Scientist: The target is a nucleotide pyrophosphohydrolase from Eubacteriales.

Target sequence: MNKNNLSIHDLMSLSKQLYELHKDTWEPMEPEHARDSILYMIEEVGEVISVIKKKSVDEMMNNEVVRSHLVEEFTDVLMYFTDALNRFKITPEEFSNAYVAKFEKNLDRDFTHDHKVFIEVN

Starting minibinder: SDLADLLAGSAFLQSIRSLLRPIAERNGIPLEVVEAIVDALRDGDPKAVRRYAAQARAIAHGDEDDAEREANRPYH

Colleague: Every structure and effect here comes from computational prediction, and none has been confirmed by experiment.

Scientist: What does N27D do? Asn27, in the binder's second helix, lies against target Arg35 and hydrogen-bonds to it.

Colleague: Predicted affinity stays about the same, so the starting design remains the current lead. Asp27 forms a salt bridge with that arginine, but the cost of stripping water from a charged group may cancel the gain.

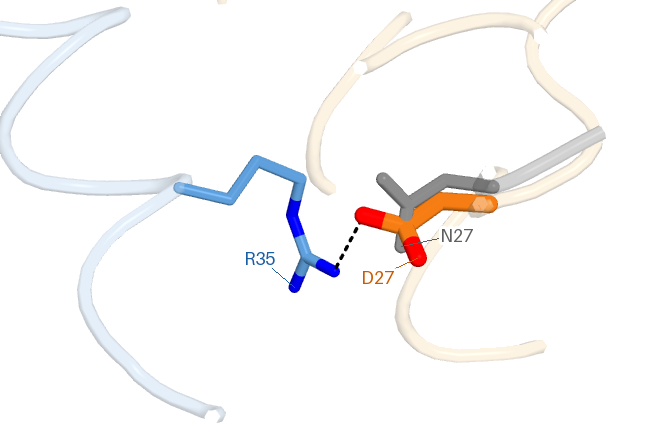
N27D beside target Arg35, with the old side chain in gray, the new one in orange and target residues in blue. Throughout, dashed lines are the polar contacts of just the one model drawn; the description keeps to bonds found in a majority of the models.

Scientist: And R73V? In the binder's tail loop, Arg73 rests on target Tyr40, forms salt bridges with Glu43 and Glu44, and hydrogen-bonds to Tyr80.

Colleague: The modelled interaction gets weaker, and the binder has no reliable placement. Valine probably lacks both the reach and the charge to serve that acidic patch.

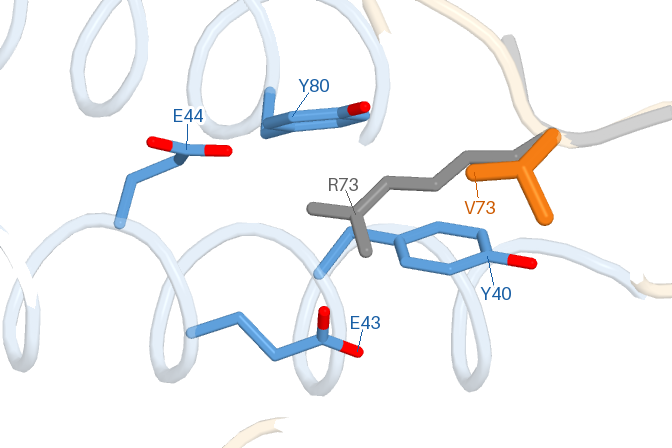
R73V with target Tyr40, Glu43, Glu44 and Tyr80.

Scientist: Ala60, in the binder's fourth helix, touches target Arg35. What happens with A60E?

Colleague: It is predicted to destabilize the complex severely, leaving the contacts uncertain. Glutamate could in principle pair with arginine, but it may be too large here, and target Asp36 could repel it.

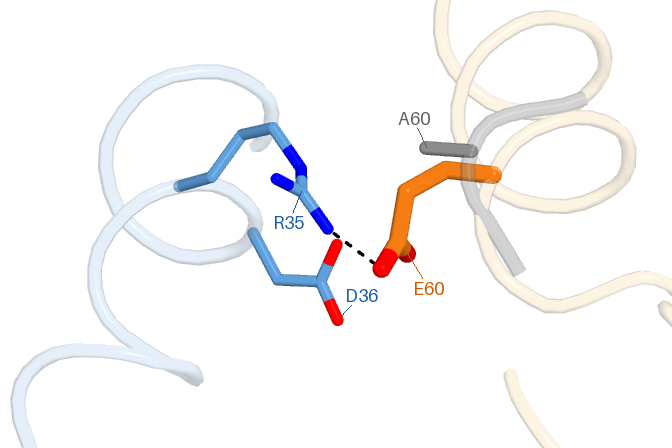
A60E with target Arg35 and Asp36.

Scientist: What about P46Y? Pro46 sits early in the same binder helix, against target Glu47 and Ser50.

Colleague: The modelled interface deteriorates. No dependable arrangement emerges, though a bulky ring may simply not fit so close to the target's helix.

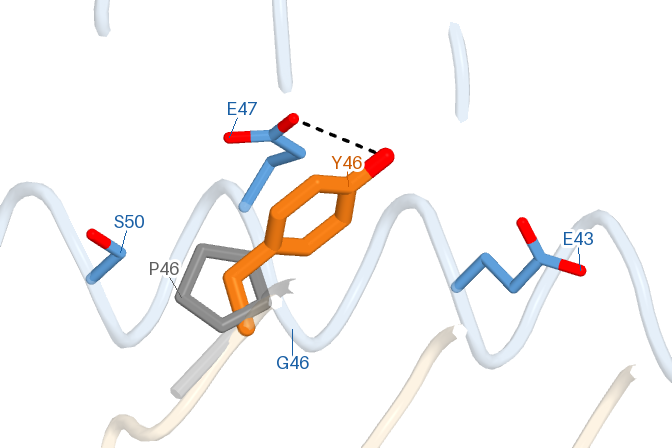
P46Y with target Glu43, Gly46, Glu47 and Ser50.

Scientist: One variant combines A11T, R57I and H61D. Binder Ala11, in the second helix, has no steady partner. Arg57, in the fourth, lies against target Asp36, Leu39 and Tyr40 and pairs with Glu43, while the binder's loop residue His61 hydrogen-bonds to target Arg35 and Asp36. How does it fare?

Colleague: Predicted affinity falls sharply, and the binding geometry is unresolved. Removing a positive charge and adding a negative one near target acids is a plausible cause, but no single change can be blamed.

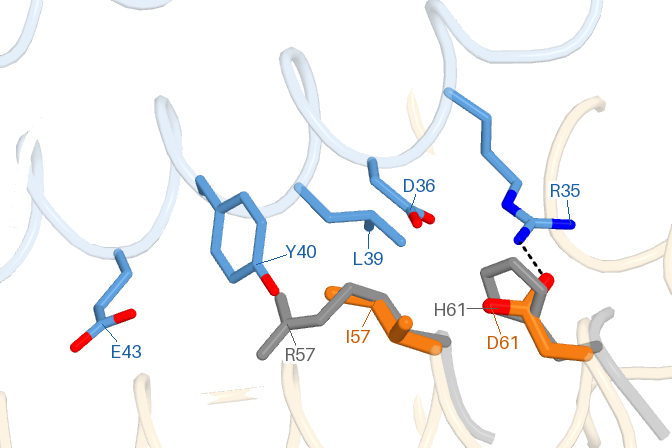
R57I and H61D with target Arg35, Asp36, Leu39, Tyr40 and Glu43.

Scientist: Leu41, in the binder's third helix, nestles against target Ile42, Val45 and Ile49. What does L41F do?

Colleague: It is predicted to destabilize the complex, with no trustworthy picture of the new contacts. Phenylalanine is hydrophobic too, so its size or flat shape is the likelier problem.

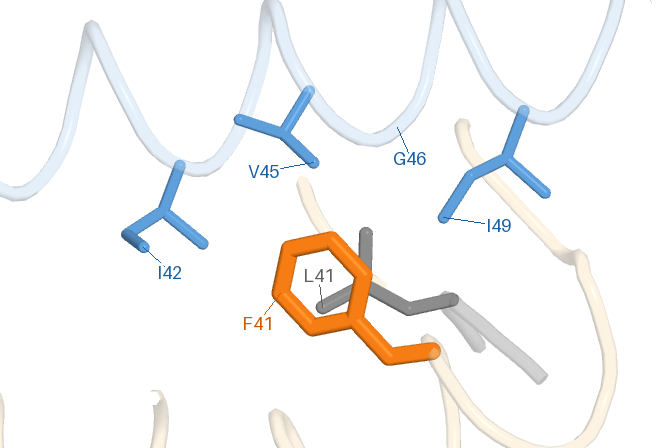
L41F with target Ile42, Val45, Gly46 and Ile49.

Scientist: Back at binder Ala60, next to target Arg35, what about A60Q?

Colleague: The modelled interaction gets weaker, though less so than with glutamate, and the placement is again uncertain. Together, the two variants suggest that a longer side chain is unwelcome and a negative charge adds to the penalty.

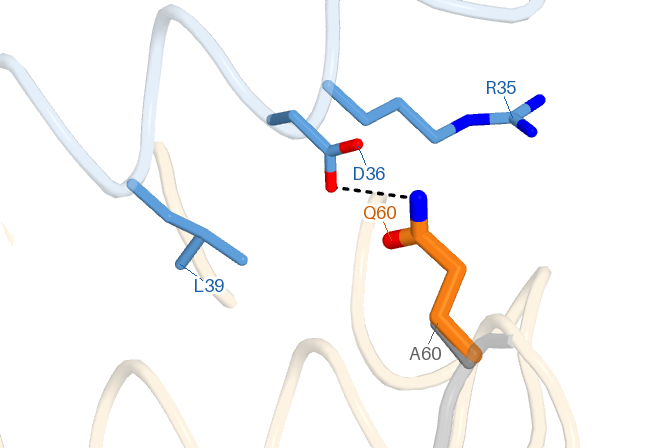
A60Q with target Arg35, Asp36 and Leu39.

Scientist: And P46A, replacing the binder proline that meets target Glu47 and Ser50?

Colleague: Predicted affinity rises, and this variant becomes the current lead. Ala46 keeps only the contact with target Glu47, so added contact is not the explanation. Alanine may let the helix settle more favorably while staying small, unlike tyrosine.

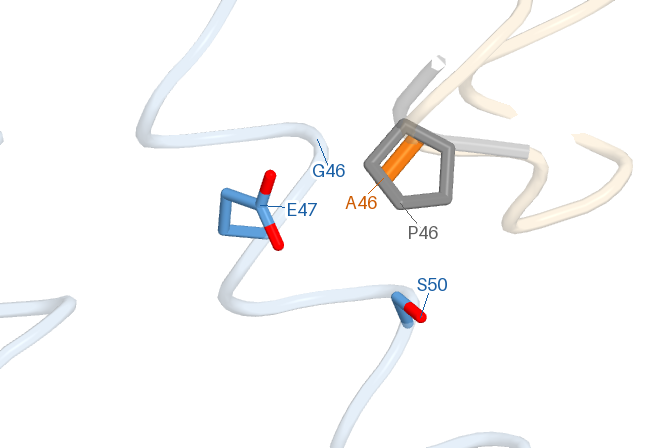
P46A with target Gly46, Glu47 and Ser50.

Scientist: With P46A carried forward, what does R73E do? It replaces the binder arginine that engages target Tyr40, Glu43, Glu44 and Tyr80.

Colleague: The modelled interface deteriorates. Glu73 finds no lasting partner, binder Pro74 loses its backbone hydrogen bond to target Tyr80, and binder Tyr75 no longer rests on target Asp83. As with valine, the salt bridges cannot form, and here repulsion probably helps dislodge the tail.

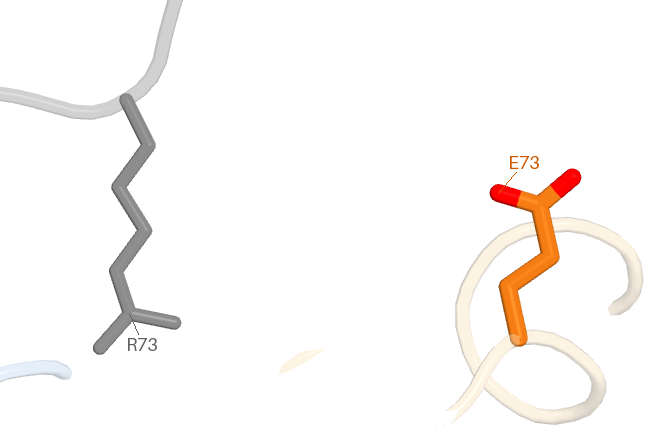
R73E, with the old binder laid onto the new pose.

Scientist: How does L41F behave in the current lead, where binder Leu41 still touches target Ile42, Val45 and Ile49?

Colleague: Predicted affinity falls steeply, and the binder cannot be placed with confidence. The ring is disfavored in both backgrounds, which supports a need for leucine's shape.

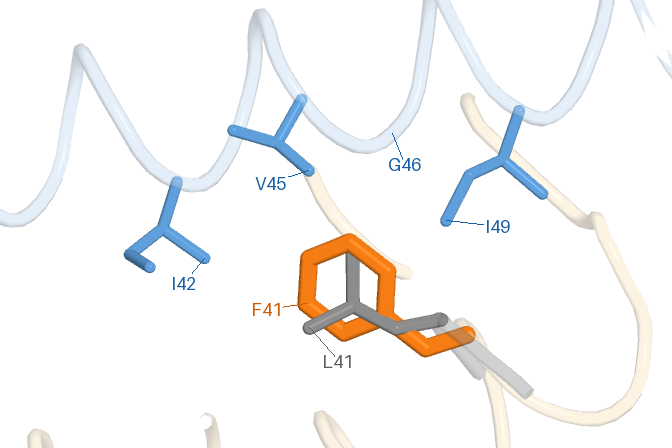
L41F with target Ile42, Val45, Gly46 and Ile49.

Scientist: What about P74A? In the binder's tail, Pro74 lies against target Trp26 and Tyr40, and its backbone hydrogen-bonds to Tyr80.

Colleague: The modelled interaction gets weaker. Ala74 holds no consistent contact, and binder Arg73 loses its hold on target Tyr40 and its salt bridge with Glu43. Farther away, binder Ala4 leaves target Lys53. Proline's rigidity probably keeps the tail in position.

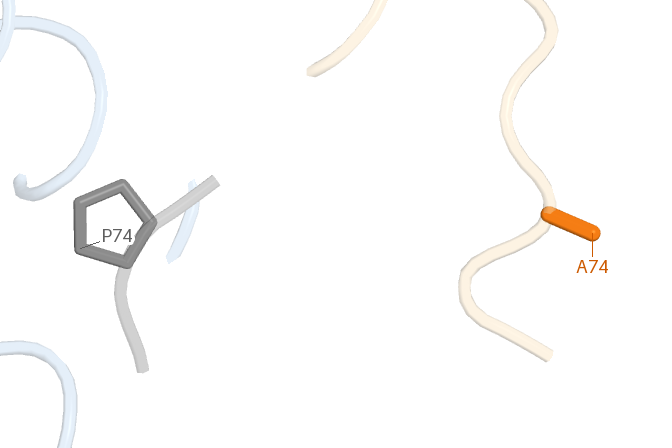
P74A, with the old binder superimposed on the new pose.

Scientist: And L41P, at the binder leucine facing target Ile42, Val45 and Ile49?

Colleague: That is predicted to destabilize the complex greatly, with no clear docking. Proline gives up leucine's hydrophobic reach and lacks a backbone NH, so it may also distort the third helix.

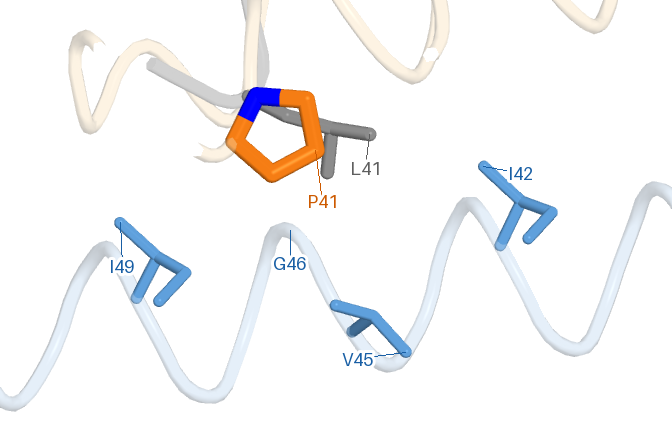
L41P with target Ile42, Val45, Gly46 and Ile49.

Scientist: Leu19, in the binder's second helix, rests on target Ile38. What comes of L19I?

Colleague: Predicted affinity falls. Ile19 only grazes that residue, perhaps because branching nearer the backbone changes its reach. Binder Asn72 gains a backbone hydrogen bond to target Trp26, but binder Ala4 and Pro74 lose contact with target Lys53 and Tyr40, respectively.

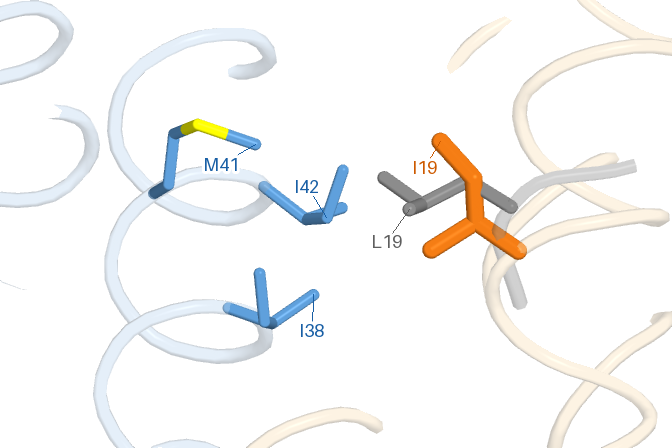
L19I with target Ile38, Met41 and Ile42.

Scientist: What about L3W, in the binder's first helix? Leu3 touches target Ile52 and Val57.

Colleague: The modelled interaction is about as strong as before, so the change is not kept. Trp3 lies against target Ile49 and Lys53 instead, while binder Ala4 loses that lysine. It looks like an even trade.

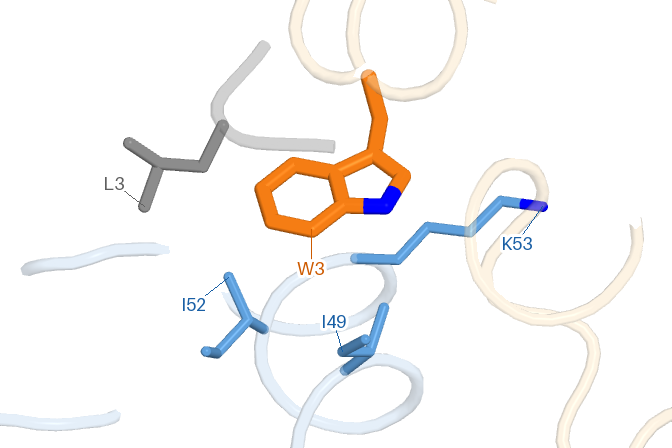
L3W with target Ile49, Ile52 and Lys53, the old binder laid onto the new pose.

Scientist: How do D43F, G44S and Y75A fare together? Binder Asp43, in the third helix, has a backbone hydrogen bond to target Lys53, and the adjoining loop's Gly44 brushes target Ile49, Ser50 and Lys53. In the binder's tail, Tyr75 sits among target Leu18, Trp26, Met79, Tyr80 and Asp83, hydrogen-bonding to the aspartate.

Colleague: The modelled interface deteriorates badly, and the new contacts cannot be read reliably. Emptying the pocket around the tyrosine ring is a likely contributor, but the other changes could matter too.

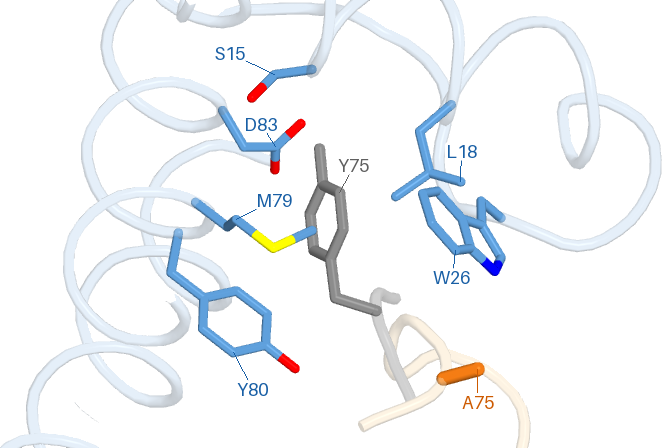
Y75A with target Leu18, Trp26, Met79, Tyr80 and Asp83.

Scientist: And L3M, V49L and R57M? Binder Leu3 meets target Ile52 and Val57. In the binder's fourth helix, Val49 touches target Ile42, and Arg57 engages target Asp36, Leu39, Tyr40 and Glu43.

Colleague: The modelled interaction gets much weaker, without a convincing bound arrangement. Methionine cannot replace arginine's salt bridge, and leucine may crowd the interface, though the effects cannot be separated.

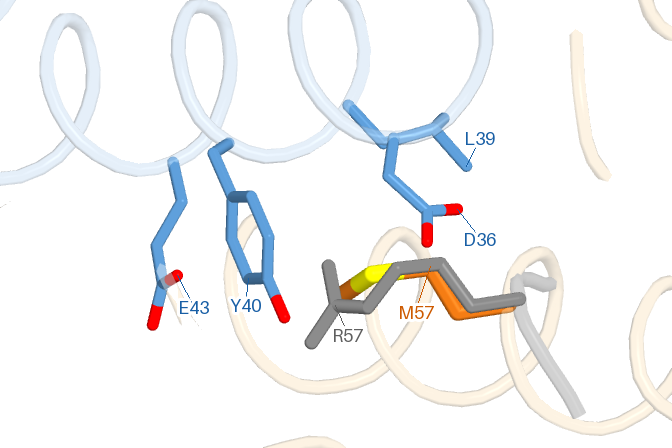
R57M with target Asp36, Leu39, Tyr40 and Glu43.

Scientist: Ala53, also in the binder's fourth helix, touches target Glu43. What does A53I do?

Colleague: It is predicted to stabilize the complex and joins P46A in the current lead. Ile53 reaches target Leu39 and Ile42 as well as Glu43, probably covering hydrophobic surface that alanine leaves open. Its neighbors adjust: binder Leu19 gains target Ile42, and binder Arg57 trades its salt bridge with target Glu43 for one with Asp36, plus a hydrogen bond to Tyr40. Binder Val49 and Ala56 lose target Ile42 and Leu39, respectively.

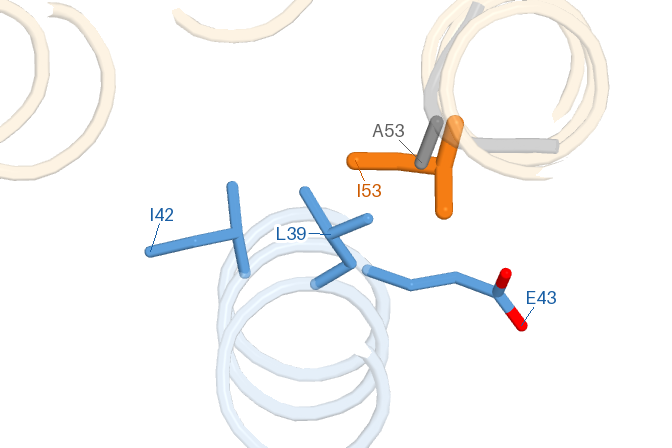
A53I with target Leu39, Ile42 and Glu43.

Scientist: What about R57I, R73M and P74E? Binder Arg57 now engages target Asp36, Leu39 and Tyr40. In the binder's tail, Arg73 holds target Tyr40, Glu43, Glu44 and Tyr80, and Pro74 meets target Trp26 and Tyr80.

Colleague: Predicted affinity falls. Ile57 still touches target Leu39 and Tyr40 but makes no polar bonds, Met73 and Glu74 find no steady partners, and binder Glu70 loses a hydrogen bond to target Tyr40. Lost charge pairing and a looser tail may share the blame.

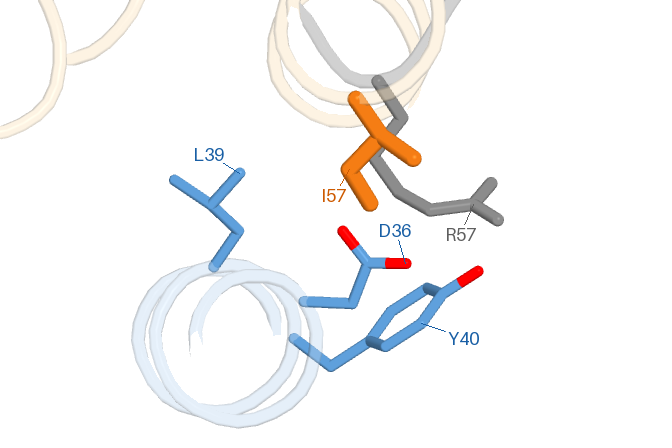
R57I with target Asp36, Leu39 and Tyr40.

Scientist: And N27D, N72R and Y75F together? Binder Asn27 hydrogen-bonds to target Arg35, binder Asn72, in the fifth helix, has a backbone hydrogen bond to target Trp26, and binder Tyr75 sits among target Leu18, Trp26, Met79, Tyr80 and Asp83.

Colleague: The modelled interface improves, making this the current lead. Asp27 pairs with target Arg35, and Phe75 keeps the tyrosine's neighbors. Arg72 lies against target Trp26 and Glu27, with a salt bridge and a backbone-to-backbone hydrogen bond to the glutamate. Meanwhile, target Arg35 loses its contact with binder Ala60 and its bond to His61, and comes close to the like-charged binder Arg26. Binder Glu70 also loses its bond to target Tyr40. N27D alone makes little difference in the starting design, so the new Arg72 contacts are a plausible explanation, but no variant isolates them.

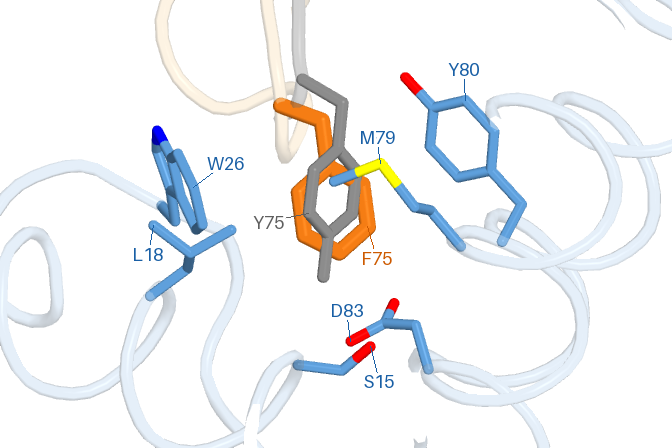
Y75F with target Leu18, Trp26, Met79, Tyr80 and Asp83.

Scientist: Which design is best overall?

Colleague: The one carrying N27D, P46A, A53I, N72R and Y75F. Its predicted affinity is far above the starting design's, although confidence in its modelled interface is only moderate.

Final sequence: SDLADLLAGSAFLQSIRSLLRPIAERDGIPLEVVEAIVDALRDGDAKAVRRYIAQARAIAHGDEDDAEREARRPFH

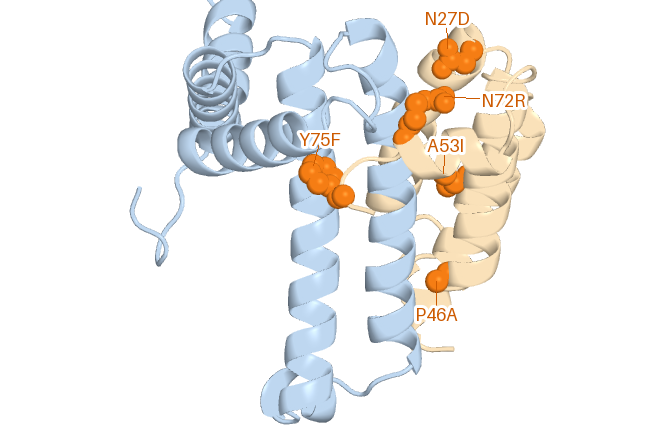
The whole final complex, with the target in pale blue, the binder in pale orange and the side chains that differ from the start as orange spheres.

Scientist: So what does this target want from a binder?

Colleague: The predictions favor well-fitted aliphatic side chains along the target's hydrophobic strip of Ile38, Leu39, Ile42, Val45 and Ile49: leucine at binder positions 19 and 41, and isoleucine at 53. Beside that strip, they favor arginines facing the target's acids, most clearly binder Arg73 at target Glu43 and Glu44. Binder Arg57 and Arg72, near target Asp36 and Glu27, fit the pattern, though their evidence comes only from combined changes. The tail does best with Pro74 and, less certainly, an aromatic ring at 75 among target Leu18, Trp26, Met79 and Tyr80.

They also favor keeping binder positions 46 and 60 small, with alanine at both. The changes they disfavor are tyrosine at 46, a long or acidic side chain at 60, isoleucine at 19, phenylalanine or proline at 41, and loss of the positive charge at 73.